A glutamate sat on a strand in the middle of the site, its charge flanked by aromatic side chains on one side and a largely apolar helix on the other. It belonged to the target, a ClpX-type ZB domain-containing protein from Phycisphaerae.

Target sequence: MHRPGADPLDMNPEDFWCDFCRRPWSDKIPFVEGHRGSCICGNCLSMAWIAVETDDPELVRGEFFCVMSQESTADRAAQNRGDDPGWSSPSGPDAVISRKMIRMAAAVLSQDQENNWKKPPLPPQSSE

Starting binder, a nanobody: QVQLQESGGGLVQAGGSLRLSCTTSGRINNNYNVSWFRQAPGEEREFVGAIRGLTGSTDYADSVKGRFTISRDNAKNTFYLQMNSLKTEDTAVYYCAARRGPVPYSAKHYDYWGQGTQVTVSS

This is the structural model for those sequences.
């Protein structure tokens, strides 16, 4: 989305921000744009990636709207993804991004050779 | 280097349809957004619509909403602008453009452009 006070008739790219931390867009920071101008920055995507890939107990479960895909839980359920959890920033806005969108955004951003973002390593499992 | 090339322009009668193609090469990946612009003689380039690389979601200018549709064929590295119910006011040179990051509606923010294809709608 974009910051308050942006001119909708003459928007600059920096008027857009990460929906999960409100950092303005910059060509120096990894970003991925979703539906209707929604964005996630690389730092938030790293946190979201770790959370979904480790099945963090603080993930959003139950009904939520994914800002990156504009899908409700009912929309995901129609696609057999009704049990998909979501992620929201611990200290940021209440926006939620679904696990599927986190995985798609991570694939897009990690394959984008014009940036250095990589999927973060996951914490060791307690398998012992 | 990123390169874009439009094709499919031509002469069409009002009420008709035309499909434009934008073939991309080089470093265009799914983190790029592709937009269509048009320019009538003596006018500035006008936003027509955009498609986002991540989600495939689209936005359209009010003047074309409901008549124009943008789509993508990833296998062919090609974006399409399907134009239906064409009006004489749609006569312009049509351009595709690409950028990384959010989709602003002003042409000044786009880094990569095709050379354009002429669409002429006769009454």
């Amino acid at each position: 989305m974009h910051r308050p006070g942006a001119d909708p008739l003459d928007m600059n790219p920096e008027d857009f921000w990460c929906d999960f931390c409100r950092r303005p867009w910059s060509d120096k920071i990894p970003f991925v744009e979703g539906h209707r101008g929604s964005c996630i920055c690389g730092n938030c995507l790293s946190m979201a990636w770790i959370a979904v890939e480790t099945d963090d107990p603080e993930l959003v479960r139950g009904e939520f709207f994914c800002v990156m895909s504009q899908e409700s839980t009912a929309d995901r359920a129609a696609q057999n993804r009704g049990d998909d959890p979501g992620w929201s920033s611990p200290s940021g806005p209440d926006a939620v991004i679904s696990r599927k969108m986190i995985r798609m955004a991570a694939a897009v951003l990690s394959q984008d050779q014009e940036n250095n973002w990589k999927k973060p390593p996951l914490p060791p499992q307690s398998s012992e | 280097q990123v390169q874009l090339q439009e094709s499919g322009g031509g002469l069409v009668q009002a009420g008709g349809s035309l499909r434009l193609s934008c073939t991309t090469s080089g470093r265009i990946n799914n983190n790029y957004n592709v937009s269509w612009f048009r320019q009538a003689p003596g006018e500035e380039r006008e936003f027509v619509g955009a498609i986002r690389g991540l989600t495939g979601s689209t936005d359209y200018a009010d003047s074309v909403k409901g008549r124009f549709t943008i789509s993508r064929d990833n296998a062919k590295n090609t974006f399409y602008l399907q134009m239906n119910s064409l009006k004489t006011e749609d006569t312009a040179v049509y351009y595709c453009a690409a950028r990384r990051g959010p989709v602003p509606y002003s042409a000044k923010h786009y880094d990569y452009w095709g050379q354009g294809t002429q669409v002429t709608v006769s009454s």

That glutamate was target Glu33; numbering runs sequentially along each chain, not by an antibody scheme. All structures and binding effects were computed, not measured, and may be mistaken. Every swap was made in the binder, on the best design so far, called the parent.

The first variant combined p.Asn30Val, p.Gly101Tyr, p.Pro102Met and p.Val103His. Asn30 had touched target Val108, while the CDR3 residues lay along target Phe16, Trp25 and Glu33. With these swaps, the binder was predicted to rank far below the parent. No reliable pose emerged to single out a cause.

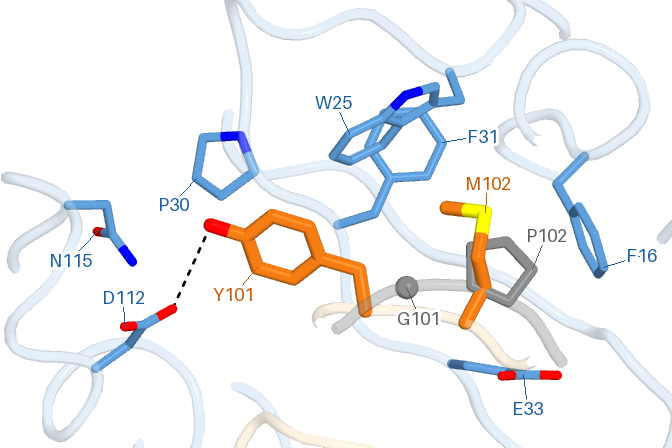
Swaps p.Pro102Met and p.Gly101Tyr, with old side chains gray, new ones orange, and target residues, including Phe16, Trp25 and Glu33, blue. Here and below, any dashes link polar atoms that lie close in one sampled model; the discussion ignores those that don't recur across predictions.

On its own, p.Gly101Leu replaced a glycine that grazed target Trp25 and Glu33. Predicted affinity sank far below the parent's. Leucine rested against target Val32 and Glu33, but may have crowded the loop's approach to the strand.

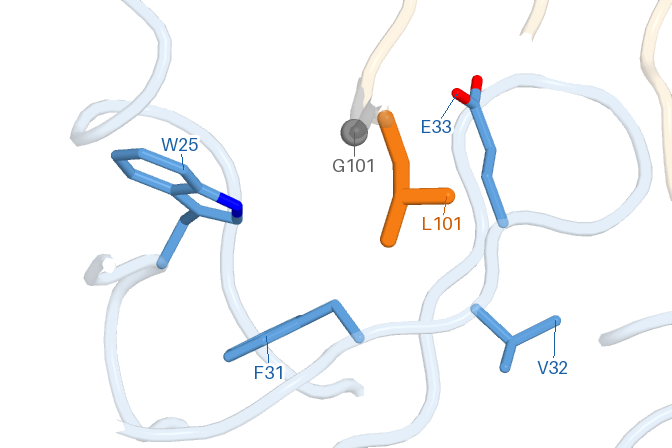
Swap p.Gly101Leu beside target Trp25, Val32 and Glu33.

Next came p.Asn31His with p.Val103Lys. Asn31 had hydrogen-bonded to target Asp112 and the Phe31 backbone, and Val103's backbone to target Glu33. The computed outcome was a large loss. Without a dependable pose, the two effects could not be separated.

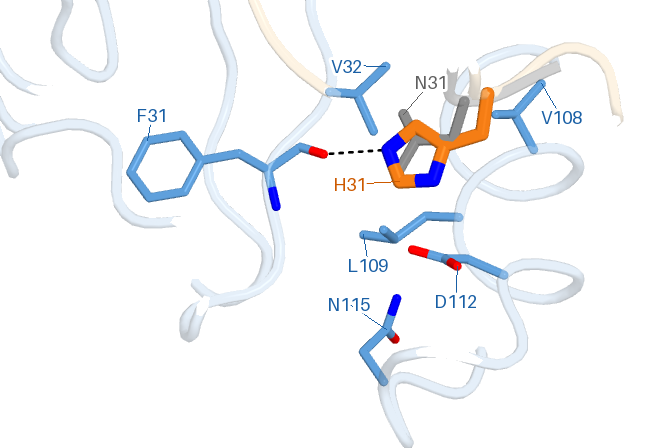
Swap p.Asn31His among target Phe31, Val108 and Asp112.

Another variant joined p.Asn29Ser, p.Leu54Phe, p.Thr55Val and p.Val103Leu. In CDR2, Leu54 had lain against target Val32 and the helix residues Met101, Met104, Ala105 and Val108, and Thr55 against target Gly34. Asn29 and Val103 had hydrogen-bonded to target Asp112 and Glu33, respectively. So changed, the binder was expected to bind better, and it became the parent. Phe54 covered the same apolar patch, perhaps more fully, and Val55 also reached target His35. Ser29 and Leu103 lacked the old hydrogen bonds, but binder Arg99 gained a salt bridge to target Asp27, and binder Tyr112 a hydrogen bond to target Glu114. No single swap could take the credit.

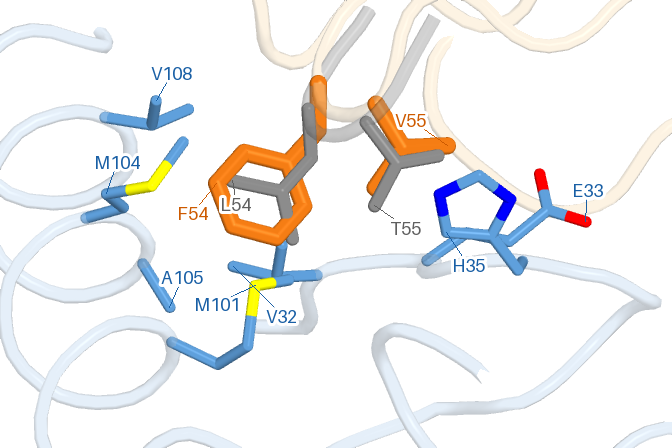
Swaps p.Leu54Phe and p.Thr55Val near target Val32, His35, Met101 and Met104.

The swaps p.Ser29Asn, p.Leu103Ile, p.Pro104Ala and p.His109Tyr followed. Ser29 had touched target Asp112, Leu103 and Pro104 had brushed target Glu33 and Met11, and His109 had hydrogen-bonded to target Asn12 and the Met11 backbone. The variant lost predicted affinity. Bonds to target Asp112 and Glu33 returned, possibly outweighed by losing the Met11 bond and the Asp27 bridge.

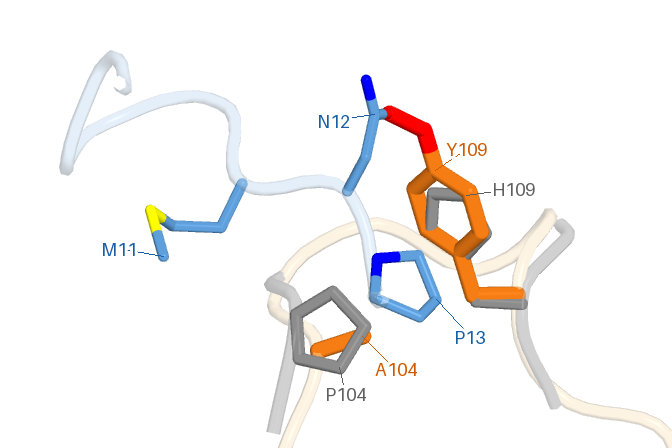
Swaps p.His109Tyr and p.Pro104Ala along target Met11, Asn12 and Pro13.

A different set paired p.His109Tyr with p.Tyr32Gln, p.Asn33Thr and p.Leu103Lys. In CDR1, Tyr32 had hydrogen-bonded to target Glu114, and Asn33 to target Glu33. In the model, this binder ranked below the parent. Lys103 bridged to target Asp27, but both CDR1 bonds and those of His109 vanished, probably a poor exchange.

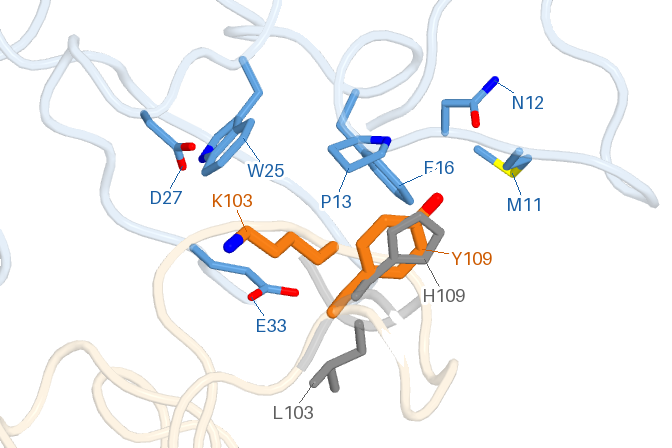
Swaps p.His109Tyr and p.Leu103Lys near target Pro13, Trp25 and Asp27.

Then p.Val55Thr, at a residue touching target Gly34 and His35, accompanied p.His109Tyr. Computed affinity fell below the parent's. Thr55 kept those contacts, whereas Tyr109 lay on target Asn12 and Pro13 without hydrogen bonds. Histidine's smaller ring may have suited that loop better, though its swap was never isolated.

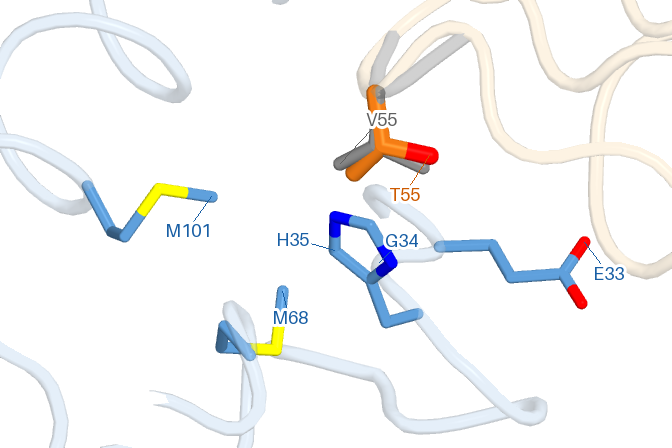
Swap p.Val55Thr beside target Gly34 and His35.

The swap p.Arg52Gly replaced the CDR2 arginine that formed a salt bridge with target Glu33. The predicted result was a loss. Glycine made no lasting contact, suggesting that the charge pair had been worth keeping.

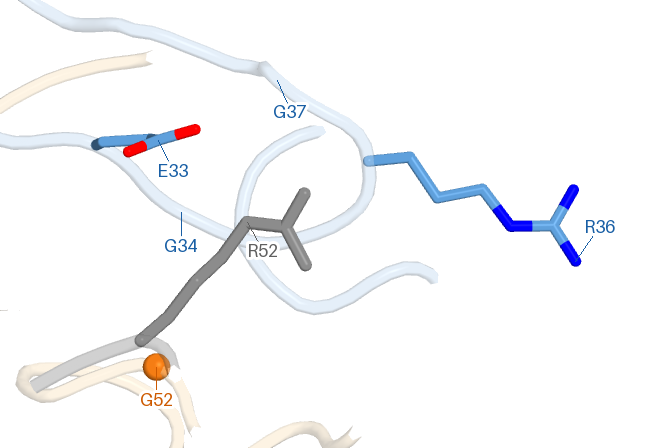
Swap p.Arg52Gly near target Glu33 and Gly34.

One variant carried p.Asn30Trp, p.Phe54His, p.Arg99Phe and p.Pro102Leu. On the target, the old residues had met, in turn, Val108, the apolar helix patch, Pro13 and Asp27, and Phe16 and Trp25. The binder was expected to bind far worse. No trustworthy pose was found, so a polar histidine on the apolar patch was only one possible cause.

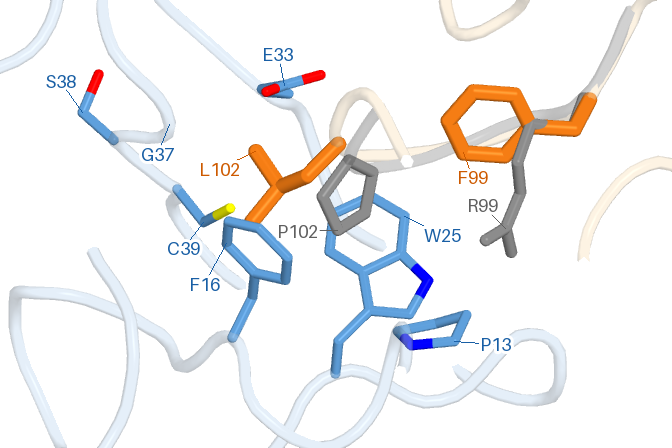
Swaps p.Pro102Leu and p.Arg99Phe, overlaid on the parent's pose, near target Pro13, Phe16 and Trp25.

In CDR3, p.Pro102Ile was coupled with p.Ser106Phe. Pro102 had rested on target Phe16 and Trp25, while Ser106 had no regular partner. The variant gained predicted affinity and became the parent. Ile102 kept both aromatic neighbours and added target Pro13 and Phe31, and Phe106 reached target Leu9 and Met11. Binder Gly101 formed a backbone-to-backbone hydrogen bond with target Glu33, although binder Asn33 lost its bond there. Burying more apolar surface plausibly helped, with each swap's share unknown.

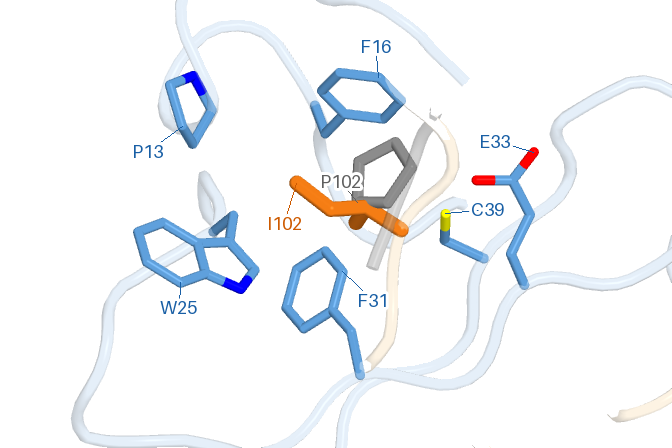
Swap p.Pro102Ile among target Pro13, Phe16, Trp25 and Phe31.

Next were p.Ser29Lys, p.Asn33Arg, p.Ile102Met and p.Pro104Ile. The old residues had lain by target Asp112, Glu33, the aromatic cluster and Phe16, respectively. This binder was predicted to rank far below the parent. It had no reliable pose, so the cause stayed open, but positive charges near acids had evidently not sufficed.

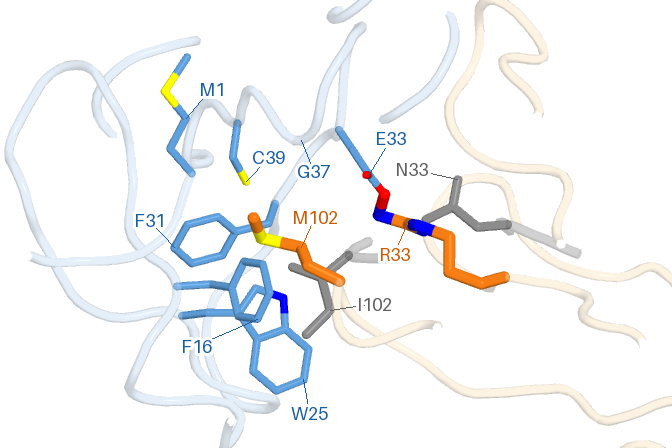
Swaps p.Ile102Met and p.Asn33Arg near target Phe16, Trp25 and Glu33.

The combination p.Ser29Asn, p.Ile102Phe, p.Phe106Ile and p.His109Ile altered residues touching target Asp112, the aromatic cluster and the loop from Leu9 to Pro13. Modelled affinity dropped far below the parent's. Asn29 bonded to target Asp112, but Phe102 missed target Pro13 and Phe31, Ile106 missed target Leu9, and Ile109 lacked the bond to target Met11. Shape apparently mattered as well as hydrophobicity.

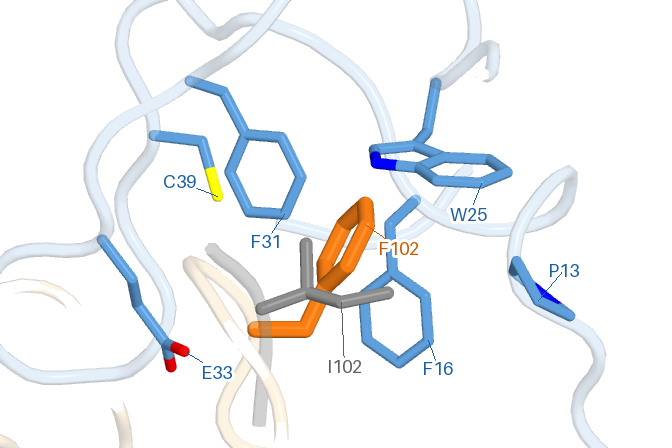
Swap p.Ile102Phe among target Pro13, Phe16, Trp25 and Phe31.

Alone, p.Leu103Ile changed a residue whose backbone now hydrogen-bonded to target Glu33. The computed outcome was a large loss. That bond survived, while binder Pro104 left target Phe16 and binder Lys108 lost a salt bridge to target Asp10. The loop may have shifted, but these contacts hardly explained the size of the effect.

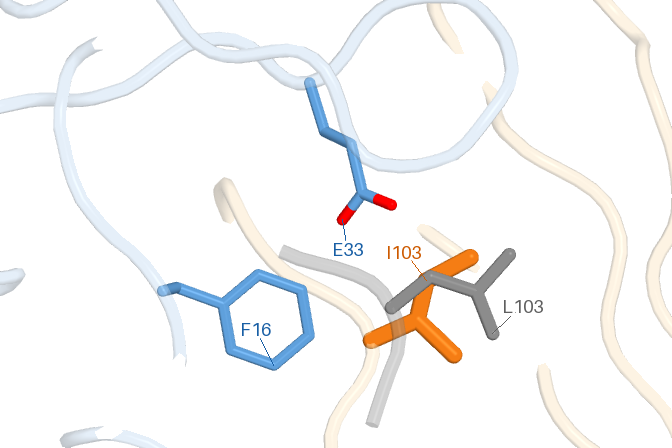
Swap p.Leu103Ile near target Phe16 and Glu33.

At the same leucine beside target Glu33, p.Leu103Arg introduced a long, charged side chain. With it, the binder was expected to bind far worse. No convincing pose remained to show why.

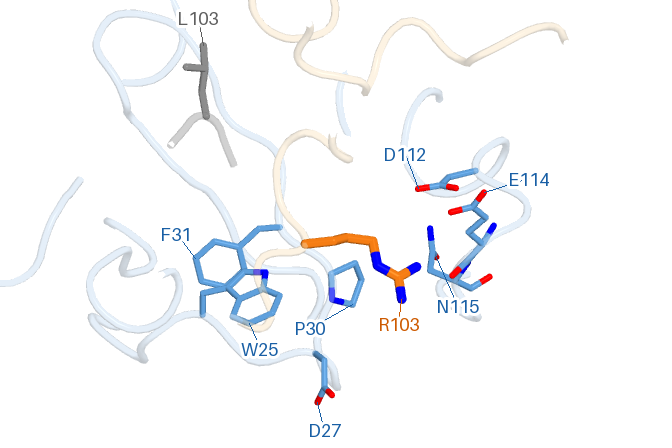
Swap p.Leu103Arg, overlaid on the parent's pose, near target Trp25, Asp27 and Phe31.

The swap p.Arg99Glu reversed the charge of a residue that now only skimmed target Pro13 and Trp25. The variant lost a great deal of predicted affinity. Its pose was uncertain, though repulsion from target acids such as Asp27 and Glu33 was a plausible cause.

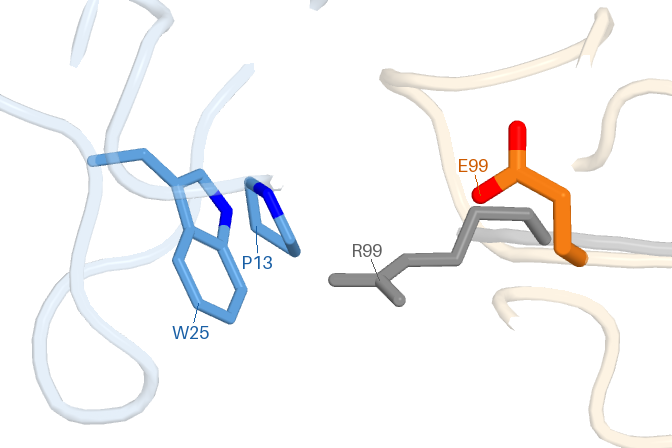
Swap p.Arg99Glu beside target Pro13 and Trp25.

One position along, p.Arg100Tyr replaced an arginine salt-bridged to target Asp112 and Glu114. The binder was predicted to rank above the parent, and took its place. Tyr100 lay against both acids and hydrogen-bonded to target Asp112 and Asn115, while binder Ser29 gained a bond to Asp112. A hydroxyl-bearing ring may have offered more than salt bridges that compete with water.

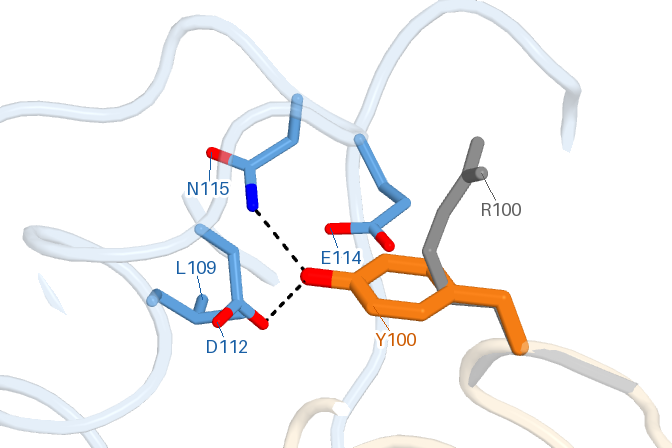
Swap p.Arg100Tyr among target Asp112, Glu114 and Asn115.

The swap p.Gly101Asp changed the glycine whose backbone paired with that of target Glu33. Predicted affinity sank far below the parent's. Aspartate brought its negative charge close to the glutamate, which probably repelled it, and may also have crowded the loop, as suspected for leucine.

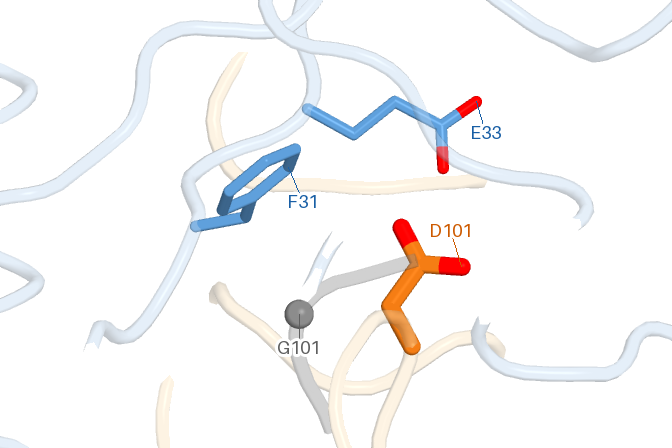
Swap p.Gly101Asp beside target Phe31 and Glu33.

The best design overall carried p.Asn29Ser, p.Leu54Phe, p.Thr55Val, p.Arg100Tyr, p.Pro102Ile, p.Val103Leu and p.Ser106Phe. It was predicted to bind far better than the starting nanobody, with a confidently modelled interface.

Final sequence: QVQLQESGGGLVQAGGSLRLSCTTSGRISNNYNVSWFRQAPGEEREFVGAIRGFVGSTDYADSVKGRFTISRDNAKNTFYLQMNSLKTEDTAVYYCAARYGILPYFAKHYDYWGQGTQVTVSS

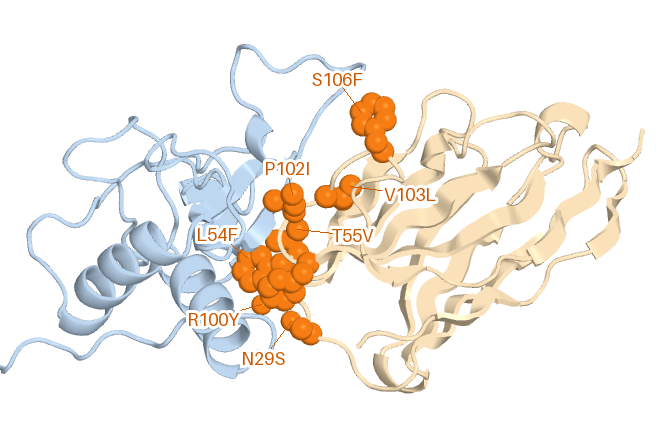
The whole final complex, with the target pale blue, the binder pale orange and side chains that differ from the start as orange spheres.

The predictions favored a binder that met target Glu33 with Arg52 and the backbones of Gly101 and Leu103, then covered the apolar surfaces around it. That meant an aromatic Phe54 on the target helix, a branched Ile102 in the aromatic cluster and Phe106 on target Leu9 and Met11, although each arrived with other swaps. At the polar edges they favored hydrogen bonding, from Tyr100 most clearly and from the retained Asn31, Tyr32 and His109 more tentatively. They argued against removing binder Arg52, placing an acid at 99 or 101, adding bulk at 101, or exchanging Leu103 for arginine or even its isomer, isoleucine.